Side-chain replacements in a nanobody against the cytochrome c oxidase copper chaperone

The target was the eukaryotic cytochrome c oxidase copper chaperone: MGSNTSKAVVETAAIPTTGAGGEKPKCKACCACPETKRVRDACIVENGEENCTALIEAHKKCMREAGFQI

The starting nanobody, numbered sequentially along its chain, was: EVQLVESGGGLVQPGGSLRLSCTASGMTYSVLSMGWYRQAPGNQRELAATILSSGVLVYADSVKGRFTISRDKNTVYLQMNSLKPEDTAVYYCHLIQGVTRTRVEVYWGQGTQVTVSS

The predicted pose of the binder on its target:
């Protein structure tokens, strides 16, 4: 009989690839490191920011490696 | 529907080791990450370790150097060495599947008890 696996659906902010009104996407901090960003955001939504410190730091590390000052 | 099958928990003395396994099936979208969160009695659930689809590894500071996460296809392993009483918790297998650019599905296993006690 059924699984003991539980499911949650989490909506996260889109990573801009095209600006509103047809402008080219701006490659800002909000666009960089989408993998760590999506995983961080999912954790924050489900568990609260205080319980996601490791994922927050992982995203910051990715951003620093990409050349952003954070 | 995604199913997560966990194994490997138990009772161990301080300084001991355990290895957790979690096998996932039923995925219909790309897996973004697999790993474990843990929840000790009276505490909030926190990340212990996760591995992203790119191979990036993320550990909580409290487990760095003692825990090692790895993945083989749809099975993720957590090797836990030098266990301490504060590692006592229910460990939940965790999987994130990317449905759209803005939507993910998060799956939690039933949880496996790890108890570190003399």
């Amino acid at each position: 009989m059924g699984s003991n696996t539980s499911k949650a659906v989490v909506e996260t902010a889109a990573i801009p690839t095209t600006g509103a009104g047809g402008e080219k996407p701006k490659c800002k901090a909000c666009c960089a490191c989408p993998e760590t960003k999506r995983v961080r955001d999912a954790c924050i939504v489900e568990n609260g920011e205080e319980n996601c410190t490791a994922l927050i730091e992982a995203h910051k590390k990715c951003m620093r490696e990409a050349g952003f000052q954070i | 529907e995604v199913q997560l099958v966990e194994s490997g928990g138990g009772l161990v003395q301080p300084g001991g080791s355990l290895r957790l396994s979690c096998t996932a099936s039923g995925m219909t979208y790309s897996v973004l990450s697999m790993g474990w969160y843990r929840q000790a009695p009276g505490n909030q659930r926190e990340l212990a370790a996760t591995i992203l689809s790119s191979g990036v590894l993320v550990y909580a500071d409290s487990v760095k150097g003692r825990f090692t996460i790895s993945r083989d296809k749809n099975t993720v392993y957590l090797q836990m060495n030098s266990l301490k009483p504060e590692d006592t918790a229910v460990y939940y297998c965790h999987l994130i599947q990317g449905v759209t650019r803005t939507r993910v599905e998060v799956y939690w296993g039933q949880g496996t008890q790890v108890t570190v006690s003399s």

All structures and effects described here came from computational prediction, not from measurement.

The first mutant had valine in place of Leu52, valine in place of Ser53 and tyrosine in place of Ser54, all in the nanobody's CDR2 loop. It ranked far worse, and the starting design remained the parent sequence. Leu52 had rested against target Glu35 and Thr36, and both serines had hydrogen-bonded to Glu35. Losing these small donors beside a carboxylate may have been costly, but the mutant could not be placed reliably on the target, and no replacement could be singled out.

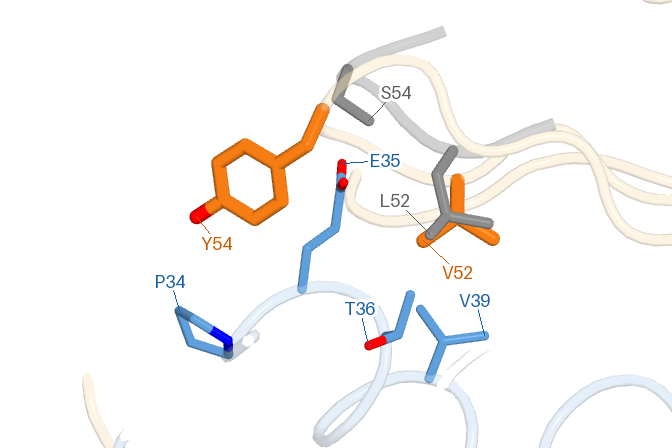
Valine in place of Leu52 and tyrosine in place of Ser54, overlaid on the parent pose near target Glu35 and Thr36, with old side chains gray, new ones orange and target residues blue. In every panel, a dashed line is a polar contact in that particular model; only those that persist from model to model count as bonds in the text.

Serine in place of Val106, in CDR3, was predicted to stabilize the complex. Both residues made a main-chain hydrogen bond with target Ala8, but where valine had merely leaned on target Glu46, serine hydrogen-bonded to it. A hydroxyl plausibly suited this acidic neighbor better. Elsewhere, binder Ser33 reached target Val39, and the framework gained contacts with target Asn51. This mutant became the parent sequence.

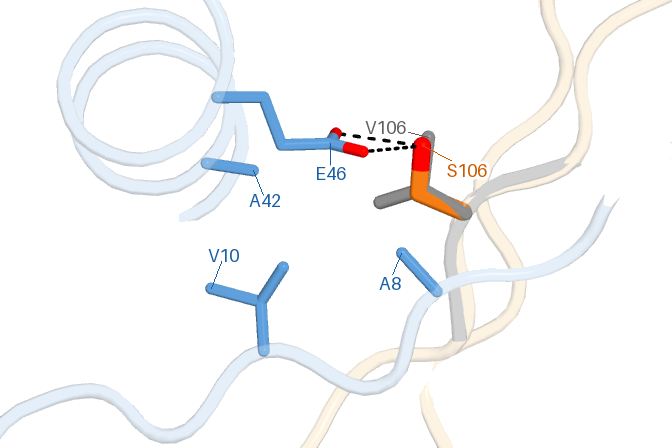
Serine in place of Val106, with target Ala8, Val10, Ala42 and Glu46.

With arginine in place of Thr102 in CDR3, the ranking stayed about the same, and threonine was kept. Either residue hydrogen-bonded to target Thr12 through the backbone and lay against target Ala14. Main-chain bonds need no particular side chain, which probably explained the tolerance.

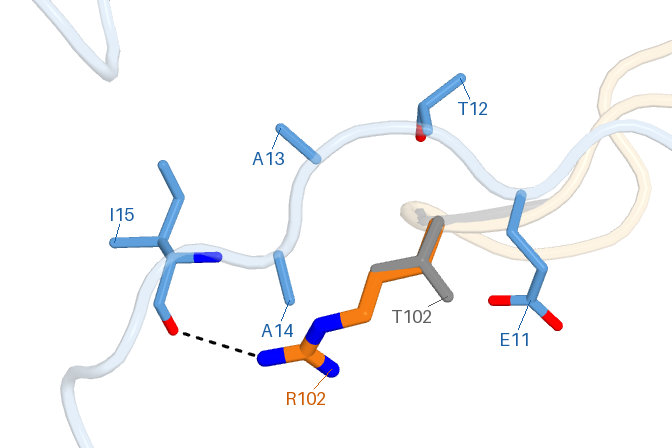
Arginine in place of Thr102, beside target residues Glu11 to Ile15.

Serine in place of the neighboring Arg101 left the modelled interaction essentially unchanged and was not adopted. Arginine had donated a hydrogen bond to the backbone of target Ile15, whereas serine only grazed target Thr12 and Arg38. The lost bond apparently contributed little.

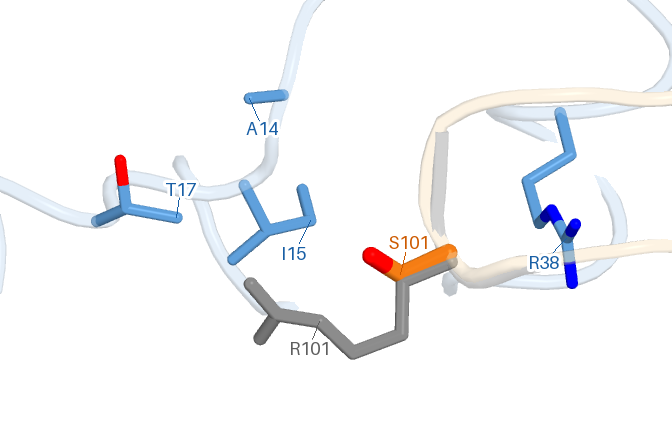
Serine in place of Arg101, with target Ala14, Ile15, Thr17 and Arg38.

The next mutant combined tryptophan in place of Val58 in CDR2 with glutamate in place of Ile96 and glutamine in place of Gly98 in CDR3. It ranked far worse and was discarded. Val58 had nestled against Ala54, Leu55 and Ala58 on a target helix, Ile96 had covered target Val39, and Gly98 had scarcely reached target Arg38. No dependable arrangement of the complex emerged, so crowding by the indole and a charge on a nonpolar surface remained only possible causes.

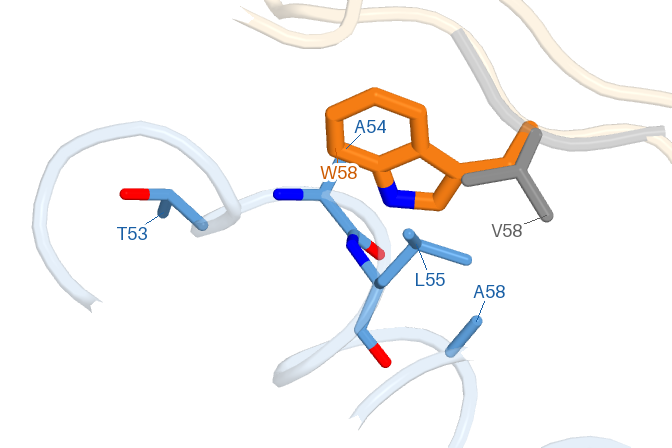
Tryptophan in place of Val58, overlaid on the parent pose near target Ala54, Leu55 and Ala58.

Glycine in place of Ser106 weakened the modelled interaction, so serine stayed. The main-chain bond to target Ala8 survived, but the hydrogen bond to target Glu46 went with the hydroxyl. Binder His94 bonded to that glutamate instead, evidently without making up the loss. Glycine's flexibility may also have loosened this stretch of CDR3.

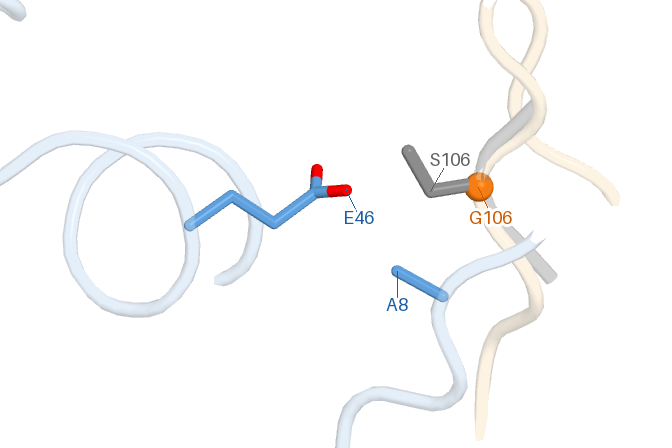
Glycine in place of Ser106, with target Ala8 and Glu46.

Phenylalanine in place of Thr102 made no appreciable difference to the ranking and was set aside. Like arginine, it preserved the backbone bonds to target Thr12 and the contact with target Ala14. The aromatic ring found no additional partner.

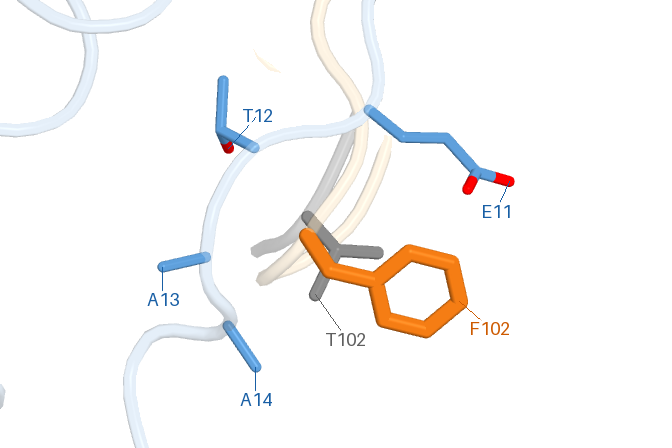
Phenylalanine in place of Thr102, beside target residues Glu11 to Ala14.

With methionine in place of Val104 in CDR3, the modelled interaction got stronger. Valine had engaged only target Val10, through a main-chain hydrogen bond and nonpolar contact. Methionine kept both and extended to Arg38 and Ala42 on a target helix. Its long, flexible side chain probably filled space between the target's strand and helix. This mutant became the parent sequence, now carrying Met104 and Ser106.

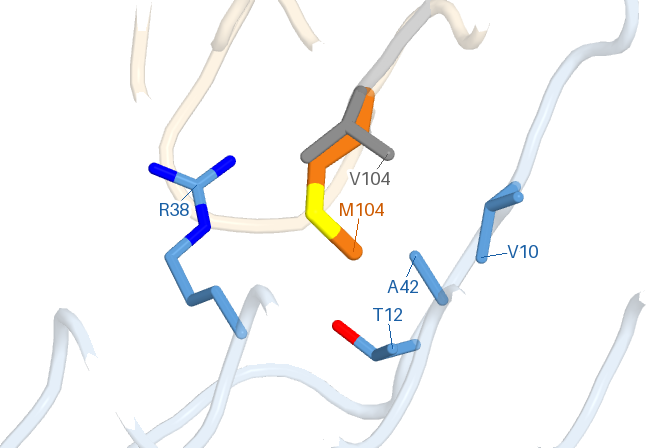
Methionine in place of Val104, with target Val10, Thr12, Arg38 and Ala42.

Leucine in place of Arg101 ranked level with the new parent sequence and was not retained. In this background arginine itself only brushed target Thr12 and Arg38, and leucine did likewise, leaving its nonpolar side chain little to bury.

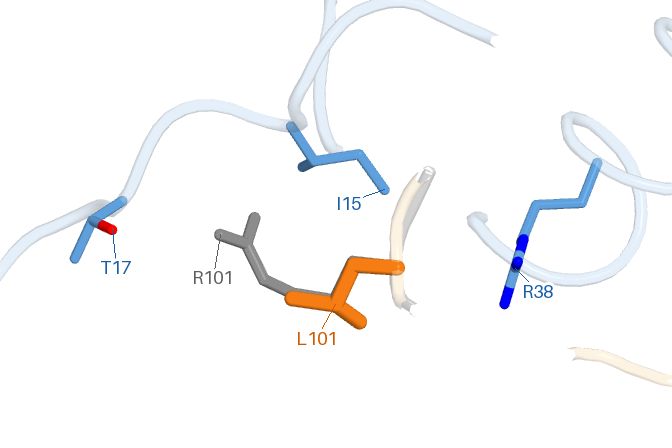
Leucine in place of Arg101, with target Ile15, Thr17 and Arg38.

Asparagine in place of Ser54, alanine in place of Met104 and valine in place of Ser106 were together predicted to destabilize the complex severely, and none was carried forward. Asn54 touched target Glu35 without serine's hydrogen bonds. Ala104 kept its main-chain bond but lost the packing against target Val10, Arg38 and Ala42, while Val106 offered target Glu46 no hydrogen bond. Some framework contacts with target Asn47 and Asn51 also disappeared. Any of these losses could have contributed.

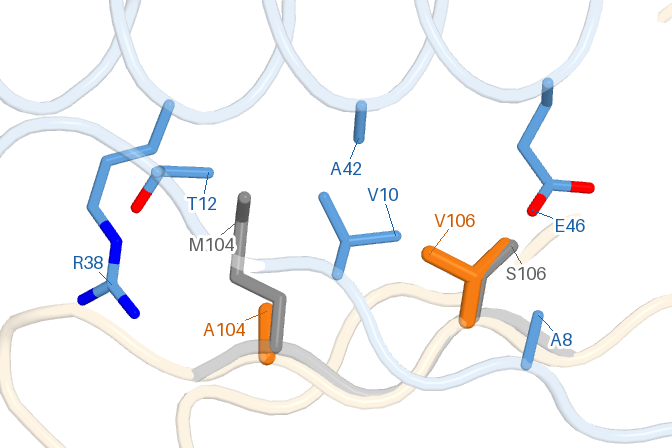
Alanine in place of Met104 and valine in place of Ser106, with target Val10, Arg38, Ala42 and Glu46.

Valine in place of Arg101 had a roughly neutral predicted effect, and arginine remained. The branched side chain stayed at the fringe of target Thr12 and Arg38, as serine and leucine had, suggesting that this position bore little of the interaction.

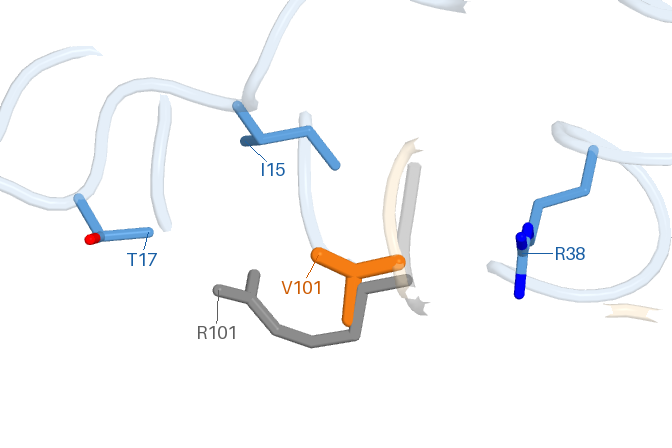
Valine in place of Arg101, with target Ile15, Thr17 and Arg38.

A mutant with isoleucine in place of Tyr59, arginine in place of Gly98 and glycine in place of Ser106 ranked far worse and was dropped. Position 59, in CDR2, had only marginal contact with target Ala54 before and after. Arg98, however, pressed against target Arg38, bringing like charges together, and Gly106 again lacked the bond to target Glu46. A salt bridge from binder Glu1 to target Lys7 was among the other losses. Glycine had already been unfavorable alone, and repulsion may have added to the penalty.

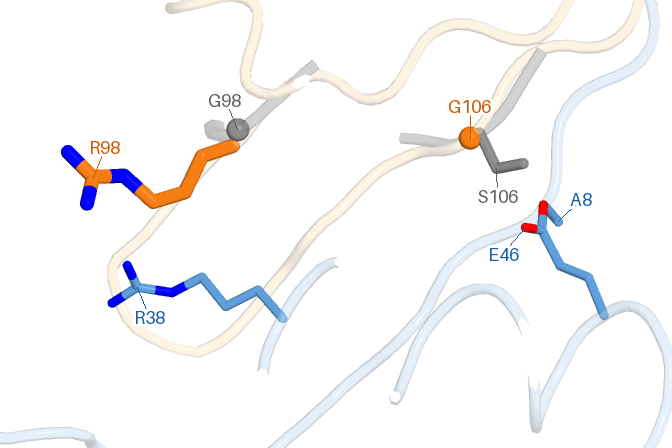
Glycine in place of Ser106 and arginine in place of Gly98, with target Ala8, Arg38 and Glu46.

A mutant with asparagine in place of His94, tyrosine in place of Glu105 and valine in place of Ser106, all in CDR3, ranked better. His94 had hardly met target Glu46, and Asn94 had no consistent partner. Tyr105 gave up glutamate's salt bridge to target Lys7 but lay across both Lys7 and Val9. Val106 traded the hydrogen bond to target Glu46 for packing against that residue and target Val10, and binder Trp108 gained contact with target Asn47. Broader nonpolar coverage of the target strand may have outweighed the lost polar bonds. The gain belonged to the combination, however, since serine had outranked valine when compared alone. All three replacements entered the parent sequence.

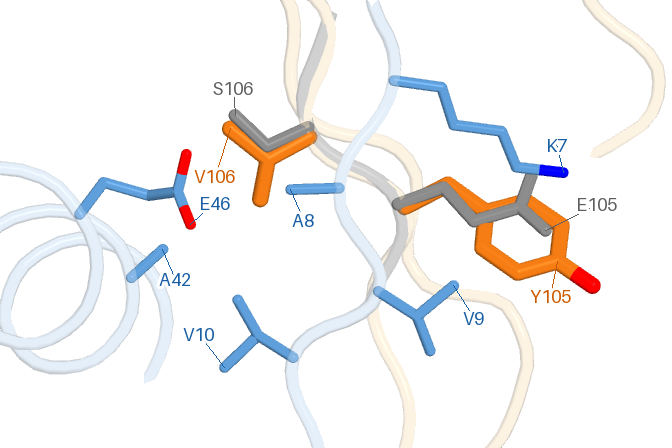
Valine in place of Ser106 and tyrosine in place of Glu105, with target Lys7, Val9, Val10 and Glu46.

Lysine in place of Tyr105 was predicted to destabilize the complex, and tyrosine was kept. The ring's contacts with target Lys7 and Val9 vanished, and lysine formed no lasting ones of its own. This supported a role for tyrosine's packing, although a positive charge near target Lys7 might also have been unwelcome.

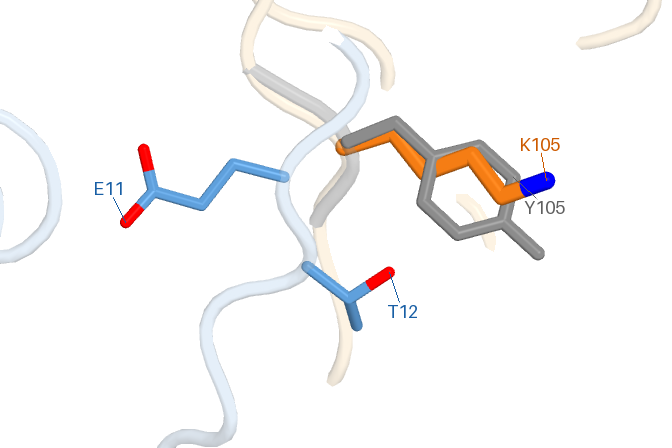
Lysine in place of Tyr105, with the parent overlaid on the mutant pose and target Glu11 and Thr12 drawn.

With asparagine in place of Ser53, methionine in place of Val58 and proline in place of Val106, the modelled interaction got much weaker, and the parent sequence stood. Ser53 had hydrogen-bonded to target Glu35, Val58 had fitted the helical patch around target Leu55, and Val106 had paired with the backbone of target Ala8. Proline lacks an amide hydrogen and could have disrupted that pairing, but the mutant's placement was too uncertain to reveal the cause.

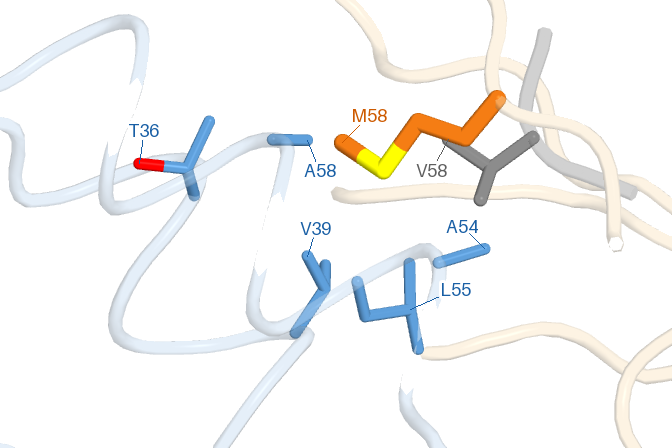
Methionine in place of Val58, with target Ala54, Leu55 and Ala58.

Alanine in place of Ser33, in CDR1, left the ranking about where it was, and serine was retained. Both small side chains sat against target Val39, so the hydroxyl seemed dispensable.

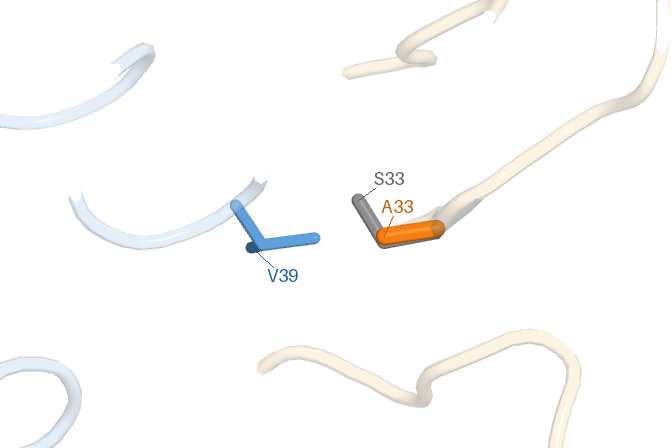
Alanine in place of Ser33, with target Val39.

Arginine in place of Ser54, serine in place of Thr102 and tryptophan in place of Met104 together ranked far worse and were rejected. Arg54 kept a backbone hydrogen bond to target Glu35 but lost the side-chain bond, and formed no salt bridge despite its charge. Ser102 lost the backbone bonds to target Thr12. Trp104 touched target Val10, Asp41 and Ala42, but no longer met Arg38 or paired with the main chain of Val10. Since position 102 had tolerated other side chains, the bulky indole may have pried the strands apart, although it was never tested alone.

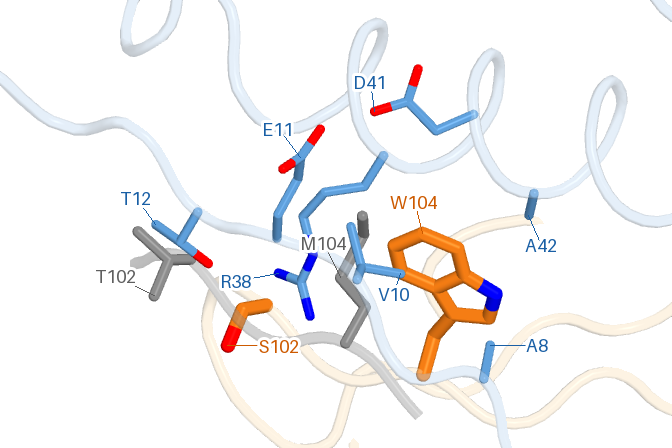
Tryptophan in place of Met104 and serine in place of Thr102, with target Val10, Thr12, Arg38, Asp41 and Ala42.

The best design thus had asparagine in place of His94, methionine in place of Val104 and tyrosine in place of Glu105, with position 106 back at its original valine. It ranked far better than the start, and its interface was predicted with confidence. Its sequence was: EVQLVESGGGLVQPGGSLRLSCTASGMTYSVLSMGWYRQAPGNQRELAATILSSGVLVYADSVKGRFTISRDKNTVYLQMNSLKPEDTAVYYCNLIQGVTRTRMYVYWGQGTQVTVSS

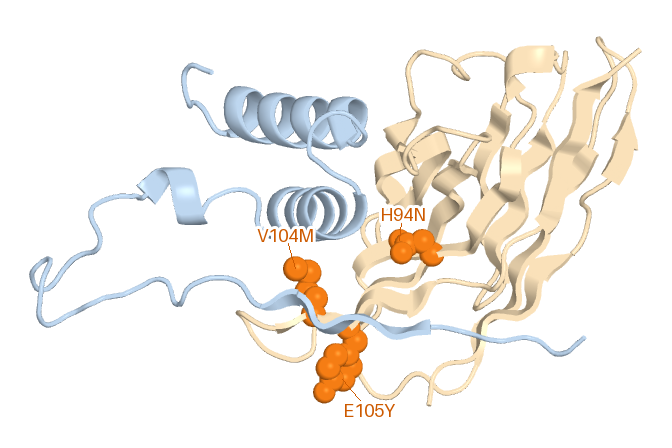
The final complex, with the target pale blue, the nanobody pale orange and the side chains that differ from the start as orange spheres.

The predictions favored a binder whose positions 102, 104, 106 and 108 paired through the main chain with the target from Ser6 to Thr12. Along this stretch they preferred a long, flexible, nonpolar residue at 104 to reach target Arg38 and Ala42, and tyrosine over lysine at 105 to cover target Lys7 and Val9. Position 106 did best with a side chain that met target Glu46, either serine or, alongside Asn94 and Tyr105, valine. The better designs also kept serines at 53 and 54 for target Glu35, and aliphatic residues at 52, 58 and 96 against the target helices, although these were varied only in groups. Positions 33, 101 and 102 tolerated the single replacements tried, without gain. The predictions argued against glycine at 106 and lysine at 105 and, less directly, against proline at 106, very small or very bulky residues at 104, larger ones at 58, a negative charge at 96 and a positive charge at 98 beside target Arg38.